# A nanobody against the loops of a blue copper protein

We began with this 120-residue nanobody: QVQLQESGGGLVQAGGSLRLSCAASGSISDFLKQGWYRQAPGKEREFVAGIKRGGTIHYADSVKGRFTISRDNDTVYLQMNSLKPEDTAVYYCAAITFDSENPLKLRRYWGQGTQVTVSS

It sat against the loops of its target, a blue (type 1) copper domain-containing protein from Bdellovibrionales: MKYAILVCLMFSAHVQAGEHTVTQKDKKFSQTEIKIKVGDSISFKNDEKDVTHNVYSLGPTNEFELKSQAPGEVSKVEFKKPGTTDVECAIHTGMKLKVTVEK

This is the structural model for those sequences.
Amino acid sequence: MKYAILVCLMFSAHVQAGEHTVTQKDKKFSQTEIKIKVGDSISFKNDEKDVTHNVYSLGPTNEFELKSQAPGEVSKVEFKKPGTTDVECAIHTGMKLKVTVEK
Amino acid sequence: QVQLQESGGGLVQAGGSLRLSCAASGSISDFLKQGWYRQAPGKEREFVAGIKRGGTIHYADSVKGRFTISRDNDTVYLQMNSLKPEDTAVYYCAAITFDSENPLKLRRYWGQGTQVTVSS
């Protein structure tokens, strides 16, 4: 009497937080809107040759300010709360990215 | 420099109302955002209500329908109706503007806070 022991390997699927890139060039964001999930991050890359940015969000959720961001710098921001926020530049009025963070 | 001063706090019975005011003084600039935060003992400071330059208004879910933010020039108000014991906190006025000496960055200002106590 032999039983074949079937060993089921259970793979735990780890849901990894998404990583996104938004660039700033010619005093513009690379896109006007982006949809991401709670826990995702956005890397803001200053792709200008000689222009400094200060990328910020006033919330009400996901408030941040990158402060002085020199050409070539990449700054990562994690978005921890669901909701919509506008991301702007303190130096260049009119630069705007709508970020929608979904559950 | 900008200075923010809250007024209108106090002790009130549950179901009652209070109106908070926040006066701004000093080197007044065009604020990017003005609003109210609160902090209960042992808890983190939390957003209550805000109004952005251009008039967009947001409320925390816990106060939506009960609280109303408004602005008259440099004075911001918070009308608090149907108060609950859970609304007991120190309420802080806040404002954000561009830094007058370094416009590459933002400057945040806080008032000193006003106590709101709601008894059951």

Every structure here was predicted, and every binding outcome was computed from those models rather than measured. Numbering runs sequentially along each chain, without an antibody scheme.

At the start, the binder's K33 in CDR1 and I96 in CDR3 lay against target L58, while binder K33, Y37 and R108 made polar contacts with target E63. Framework F47 and CDR2's H58 rested on target P60. CDR3 also met target A90 through F98, target N54 and I91 through L104, and target Y56 and E65 through L106. A script chose the substitutions, always applying them to the best design so far.

## Step 1: Positions 33, 96 and 108

The first step changed K to P at position 33, I to L at position 96 and R to I at position 108. The lysine had hydrogen-bonded to target L58, which the isoleucine also touched, and both basic residues had formed salt bridges with target E63.

The binder bearing these substitutions was predicted to stick worse than the starting design. It had no reliable pose. Losing both positive charges near target E63 was a plausible cause, though the three effects could not be separated.

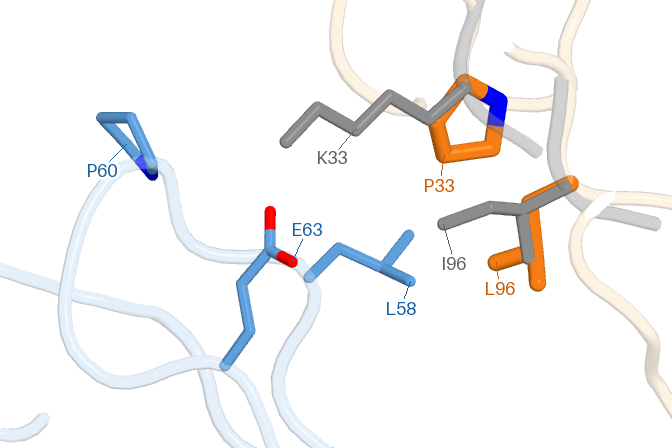
K to P at position 33 and I to L at position 96 are overlaid on the earlier pose, with old side chains gray, new ones orange and target L58, P60 and E63 blue. Only one of the repeated predictions is pictured each time, with dashes for its possible hydrogen bonds; a bond that most other predictions lack is treated as absent in the text.

## Step 2: Position 98

Next came F to W at position 98, where the phenylalanine had rested on target A90.

The computed binding call was a loss. The model could not place this variant with confidence, perhaps because the larger ring did not fit.

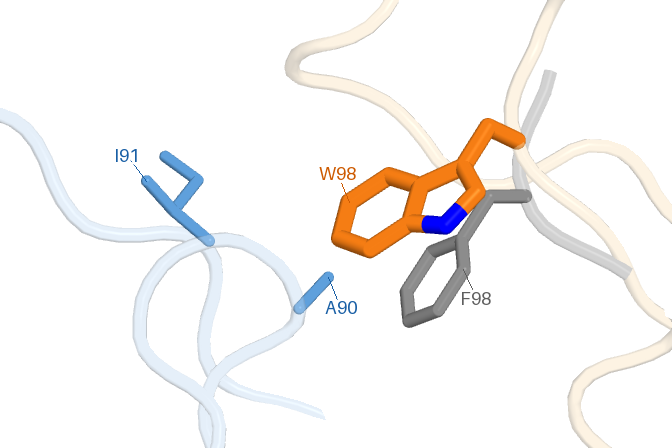
F to W at position 98 is shown beside target A90 and I91.

## Step 3: Positions 32, 106 and 108

This step combined L to V at position 32, L to F at position 106 and R to P at position 108. Binder L32 had grazed target Y56 and L58, L106 had lain against target Y56 and E65, and R108 had paired with target E63.

Given these substitutions, the variant was expected to fall short of the starting design. No dependable pose emerged, so contacts could not tell us which change mattered.

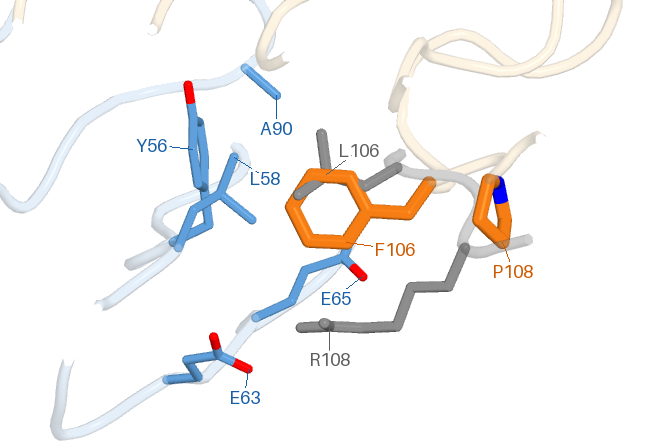
L to F at position 106 and R to P at position 108 appear with target Y56, L58, E63, E65 and A90.

## Step 4: Positions 52, 105 and 106

Here we had K to T at position 52, K to R at position 105 and L to H at position 106. Binder K52 had brushed target L58 and G59, and K105 target N54 and E65, while L106 had sat against target Y56 and E65.

Predicted affinity fell relative to the starting design. The pose was uncertain, but a polar ring may have been a poor replacement for leucine's nonpolar surface.

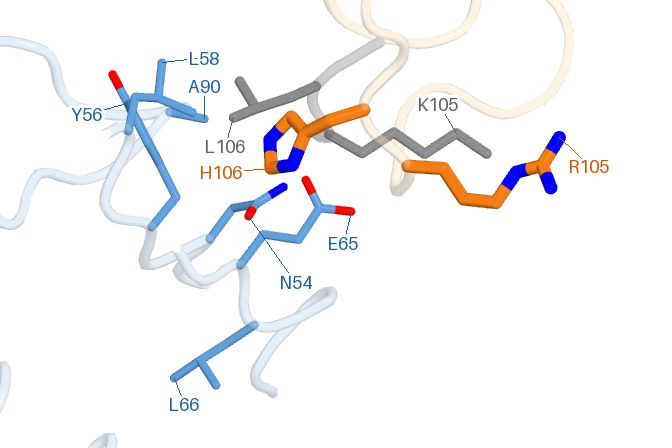
L to H at position 106 and K to R at position 105 appear near target N54, Y56 and E65.

## Step 5: Position 32

The substitution was L to Y at position 32, where leucine had only skimmed target Y56 and L58.

With tyrosine there, engagement was predicted to be impaired. The binder found no convincing placement. Light contact evidently did not guarantee room for a bigger residue, if size was indeed the problem.

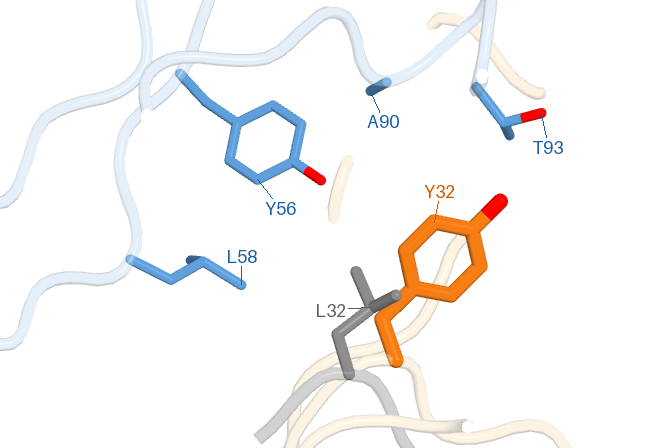
L to Y at position 32 is shown with target Y56, L58, A90 and T93.

## Step 6: Position 106

Now L to F at position 106 came alone. The leucine had pressed against target Y56 and E65, with a backbone hydrogen bond to the latter.

Honestly, in the prediction this mutant looked like a step backward. Its pose was unresolved, but the result suggested that a flat ring suited this spot less than a branched aliphatic chain.

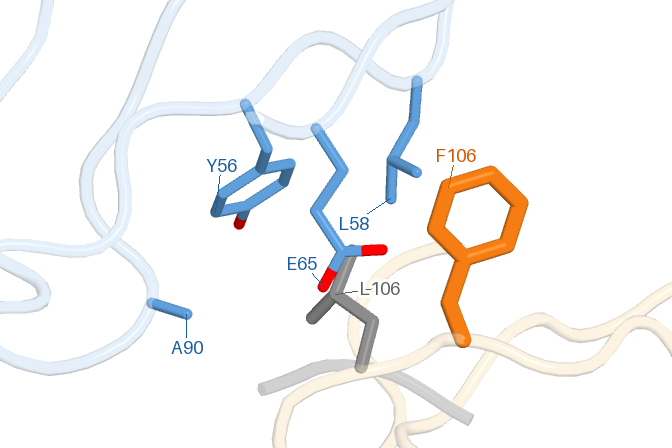
L to F at position 106 is shown with target Y56, L58, E65 and A90.

## Step 7: Position 58

In CDR2 came H to Q at position 58, where the histidine had leaned on target P60.

The binder bearing glutamine was predicted to stick better than the starting design, and it became the best design so far. Glutamine kept the proline contact and added a hydrogen bond to the backbone of target G59. Its flexible amide probably reached that backbone more easily.

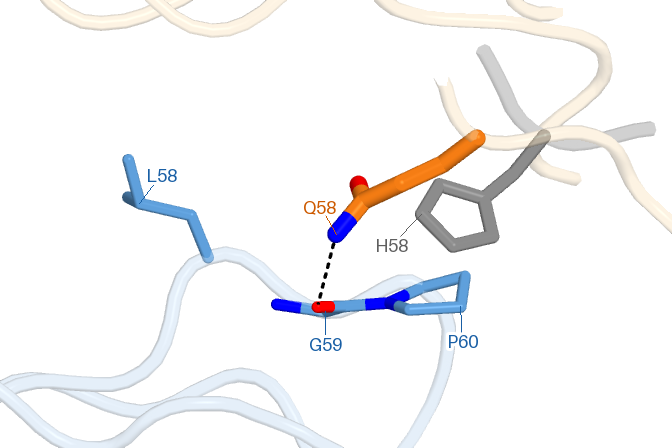
H to Q at position 58 appears beside target L58, G59 and P60.

## Step 8: Position 106

On this new background, L to F at position 106 returned. The leucine now touched target A90 as well as Y56 and E65.

The computed call was a loss, again without a trustworthy pose. The apparent dislike of the ring had held on two backgrounds.

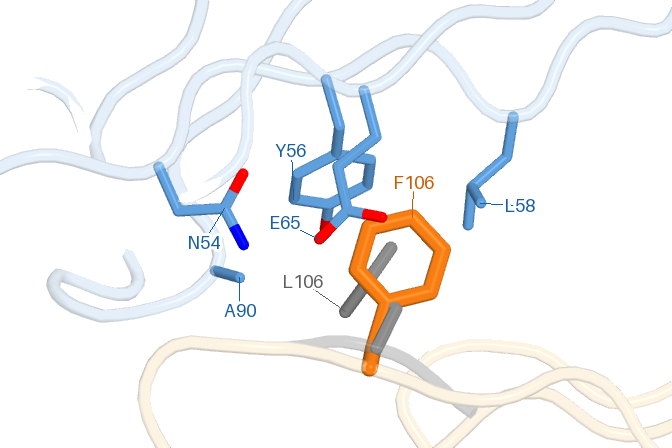
L to F at position 106 appears among target N54, Y56, L58, E65 and A90.

## Step 9: Position 104

Then came L to G at position 104. The leucine's side chain had met target I91, and its backbone had hydrogen-bonded to target N54.

Given glycine, the variant was expected to surpass the best design so far, and it was carried forward. The hydrogen bond survived, while the I91 contact disappeared. A lost contact hardly explained a gain, but glycine may have let CDR3 bend with less strain.

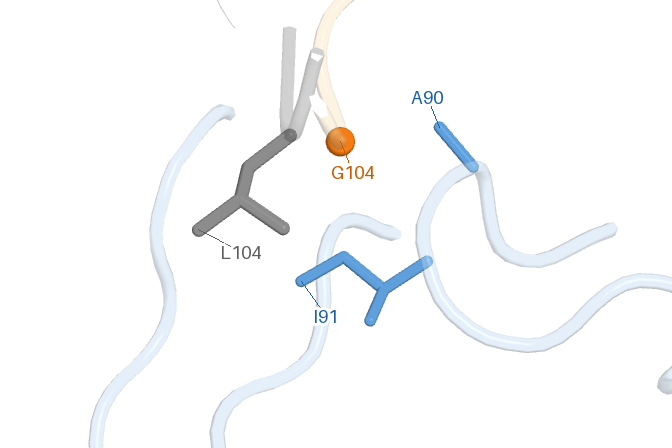
L to G at position 104 is shown beside target A90 and I91.

## Step 10: Positions 33, 58 and 96

This step joined K to S at position 33, Q to I at position 58 and I to F at position 96. Binder K33 and I96 had both touched target L58, the lysine also bonding to its backbone, and Q58 had rested on target P60.

Predicted affinity fell sharply, and the model settled on no clear pose. Shrinking one neighbour of target L58 while enlarging another may have spoiled the fit, although no substitution could be blamed alone.

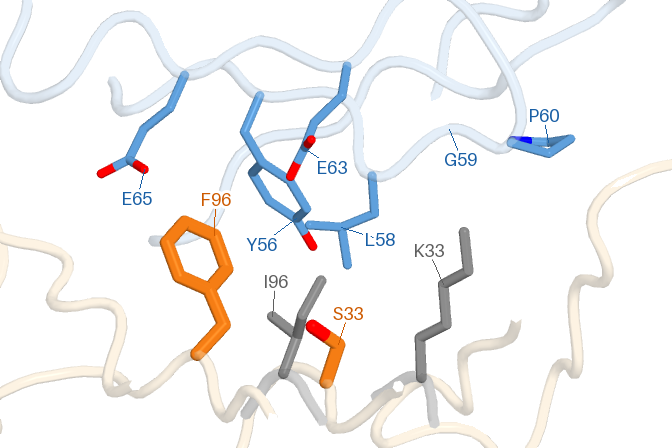
I to F at position 96 and K to S at position 33 appear near target L58, G59, P60 and E63.

## Step 11: Position 33

Next was K to R at position 33. The lysine had lain along target L58 and hydrogen-bonded to its backbone.

With arginine, engagement was predicted to be roughly preserved, and lysine stayed. Arginine kept both contacts and formed a salt bridge with target E63, but one between binder K52 and target D86 vanished. The two effects may have cancelled.

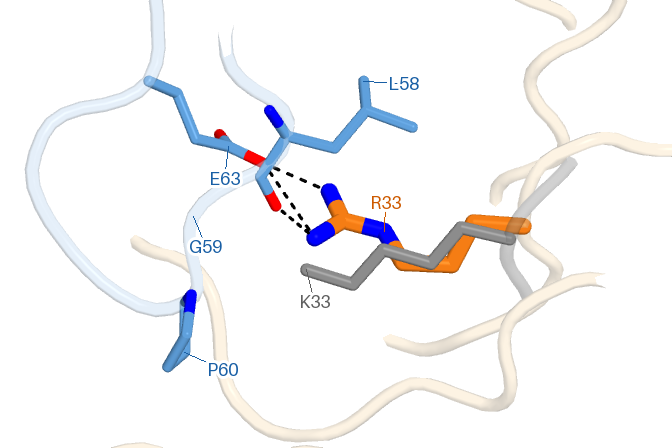
K to R at position 33 is shown with target L58, G59, P60 and E63.

## Step 12: Positions 58 and 104

Here Q to H at position 58 accompanied G to S at position 104. Glutamine had touched target P60, and glycine's backbone had bonded to target N54.

This mutant looked like a setback in the prediction. Both contacts remained, serine reached target I91, and binder K52 traded its bridge to target D86 for a hydrogen bond to the target's G59 backbone. The loss fitted the earlier preferences for glutamine and glycine without separating them.

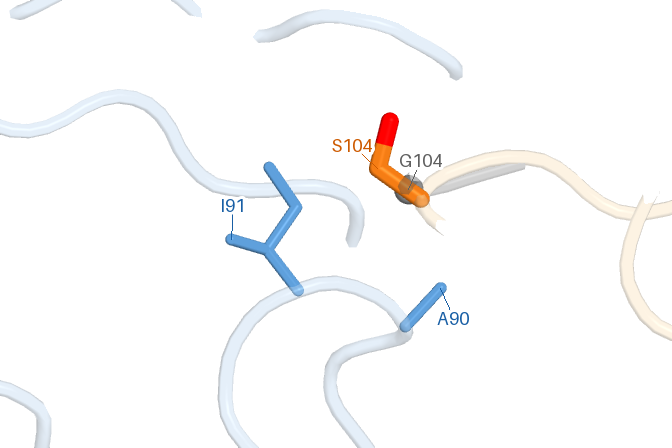
G to S at position 104 appears beside target A90 and I91.

## Step 13: Position 106

The substitution was L to I at position 106, where leucine had contacted target Y56 and E65.

The binder bearing isoleucine was predicted to stick about as well as the best design so far, which kept its leucine. The packing and the backbone hydrogen bond to target E65 persisted, suggesting that a similarly sized aliphatic chain was acceptable.

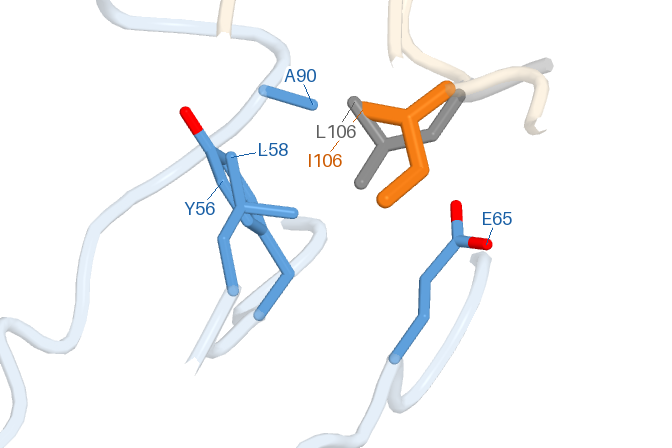
L to I at position 106 is shown with target Y56, L58, E65 and A90.

## Step 14: Position 96

Then came I to T at position 96, where isoleucine had sat against target L58.

The computed call was essentially no change, and the variant was set aside. Threonine still met that leucine, and binder L106 picked up target A90. A smaller branched residue apparently sufficed.

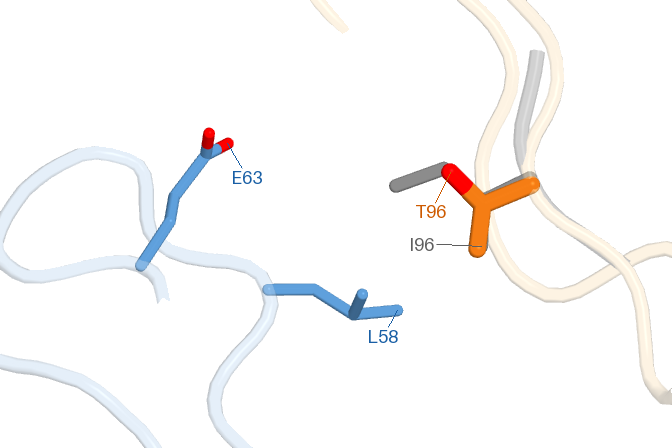
I to T at position 96 appears with target L58 and E63.

## Step 15: Positions 52 and 105

This step paired K to R at position 52 with K to S at position 105. Binder K52 had formed a salt bridge with target D86, while K105 had only brushed target N54, E65 and A90.

Given both substitutions, the variant was expected to surpass the best design so far by a wide margin, and both were kept. Arginine bridged to target E88 instead and also lay against target L58, while serine made only glancing contact. That made arginine the likelier contributor, but neither change was tested alone.

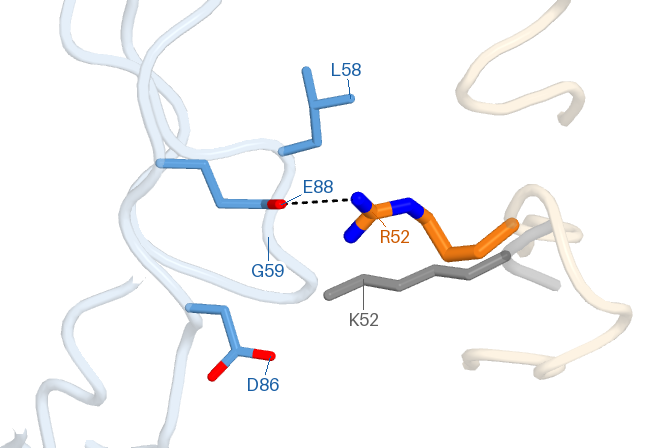
K to R at position 52 is shown with target L58, G59, D86 and E88.

## Step 16: Positions 34, 57 and 96

Now we had Q to I at position 34, I to L at position 57 and I to T at position 96. The first two residues had made no lasting target contact, and the third had touched target L58.

Predicted affinity rose, and all three were carried forward. Threonine kept the contact and the other two still made none, so the interface did not explain the gain. Since threonine alone had been neutral earlier, an indirect effect on loop shape was one possibility.

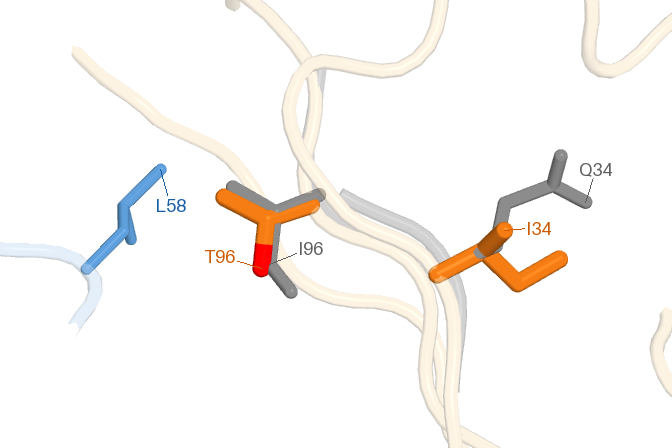
I to T at position 96 and Q to I at position 34 appear with target L58.

## Step 17: Positions 105 and 106

Next, S to V at position 105 came with L to Y at position 106. Serine had grazed target N54 and E65, and leucine had nestled against target Y56, E65 and A90.

With this pair, engagement was predicted to be severely impaired. Valine stayed peripheral, while tyrosine kept the backbone hydrogen bond but exchanged target A90 for L58. This echoed the other rings at position 106, though valine may have contributed.

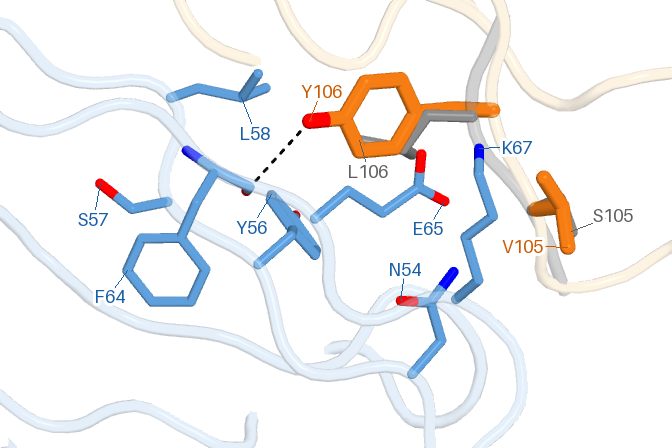
L to Y at position 106 and S to V at position 105 appear near target N54, Y56, L58 and E65.

## Step 18: Positions 33, 52 and 108

This step combined K to R at position 33, R to S at position 52 and R to P at position 108. Binder K33 and R52 had touched target L58 and bridged to target E63 and E88, respectively. Binder R108 by then only skimmed target L58 and E63.

Frankly, the modelled mutant looked like a long step backward. The pose shifted and both salt bridges disappeared, although serine hydrogen-bonded to target E88 and binder Q58 to target D86. Proline made no lasting contact. Arginine at position 33 had been tolerated earlier, so suspicion fell on the other two substitutions.

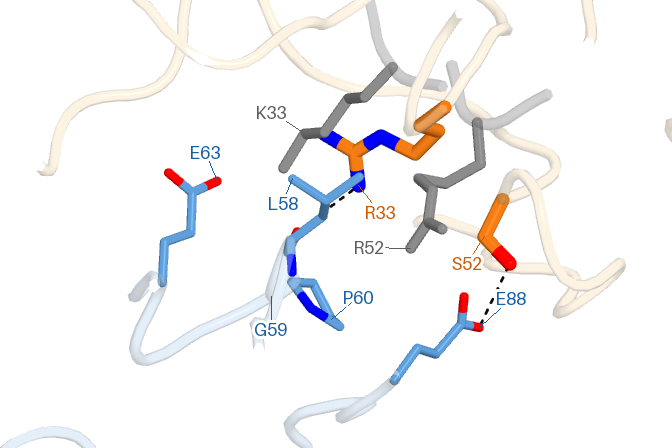
K to R at position 33 and R to S at position 52 appear with target L58, G59, P60, E63 and E88.

## Step 19: Position 96

The substitution was T to V at position 96, where threonine had rested on target L58.

The binder bearing valine was predicted to stick about as well as the best design so far, so threonine stayed. Valine made the same contact, suggesting that shape mattered more than the hydroxyl.

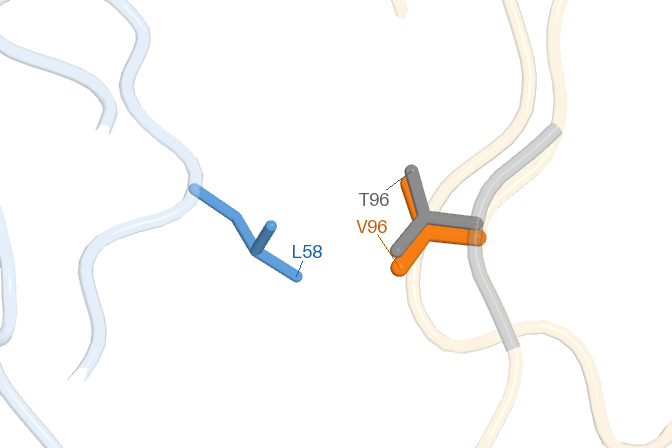
T to V at position 96 is shown beside target L58.

## What the predictions favored

The overall best design came from step 16: QVQLQESGGGLVQAGGSLRLSCAASGSISDFLKIGWYRQAPGKEREFVAGIRRGGTLQYADSVKGRFTISRDNDTVYLQMNSLKPEDTAVYYCAATTFDSENPGSLRRYWGQGTQVTVSS

It carried Q to I at position 34, K to R at 52, I to L at 57, H to Q at 58, I to T at 96, L to G at 104 and K to S at 105. Its interface was confidently modelled, and its predicted binding was far better than the start's.

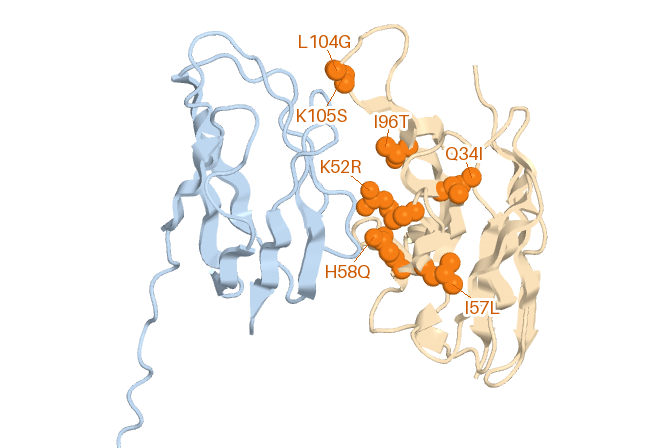
The whole final complex shows the target in pale blue, the binder in pale orange and side chains that differ from the start as orange spheres.

So what did this target want? The predictions favored surrounding target L58 with binder L32, K33, R52 and a compact branched residue at position 96, whether isoleucine, threonine or valine. Long basic side chains suited positions 33 and 52, probably because they could cover that leucine while reaching target E63 and E88. Glutamine at binder position 58 suited target G59 and P60. Binder Y37 and F47 contributed contacts but were never varied.

In CDR3, the predictions favored phenylalanine at 98, glycine at 104 and leucine or isoleucine at 106, the last two positions making backbone hydrogen bonds to target N54 and E65. They argued against rings at 106, tyrosine at 32 and tryptophan at 98. More tentatively, because those substitutions came only in groups, they argued against removing the positive charge at 33, 52 or 108.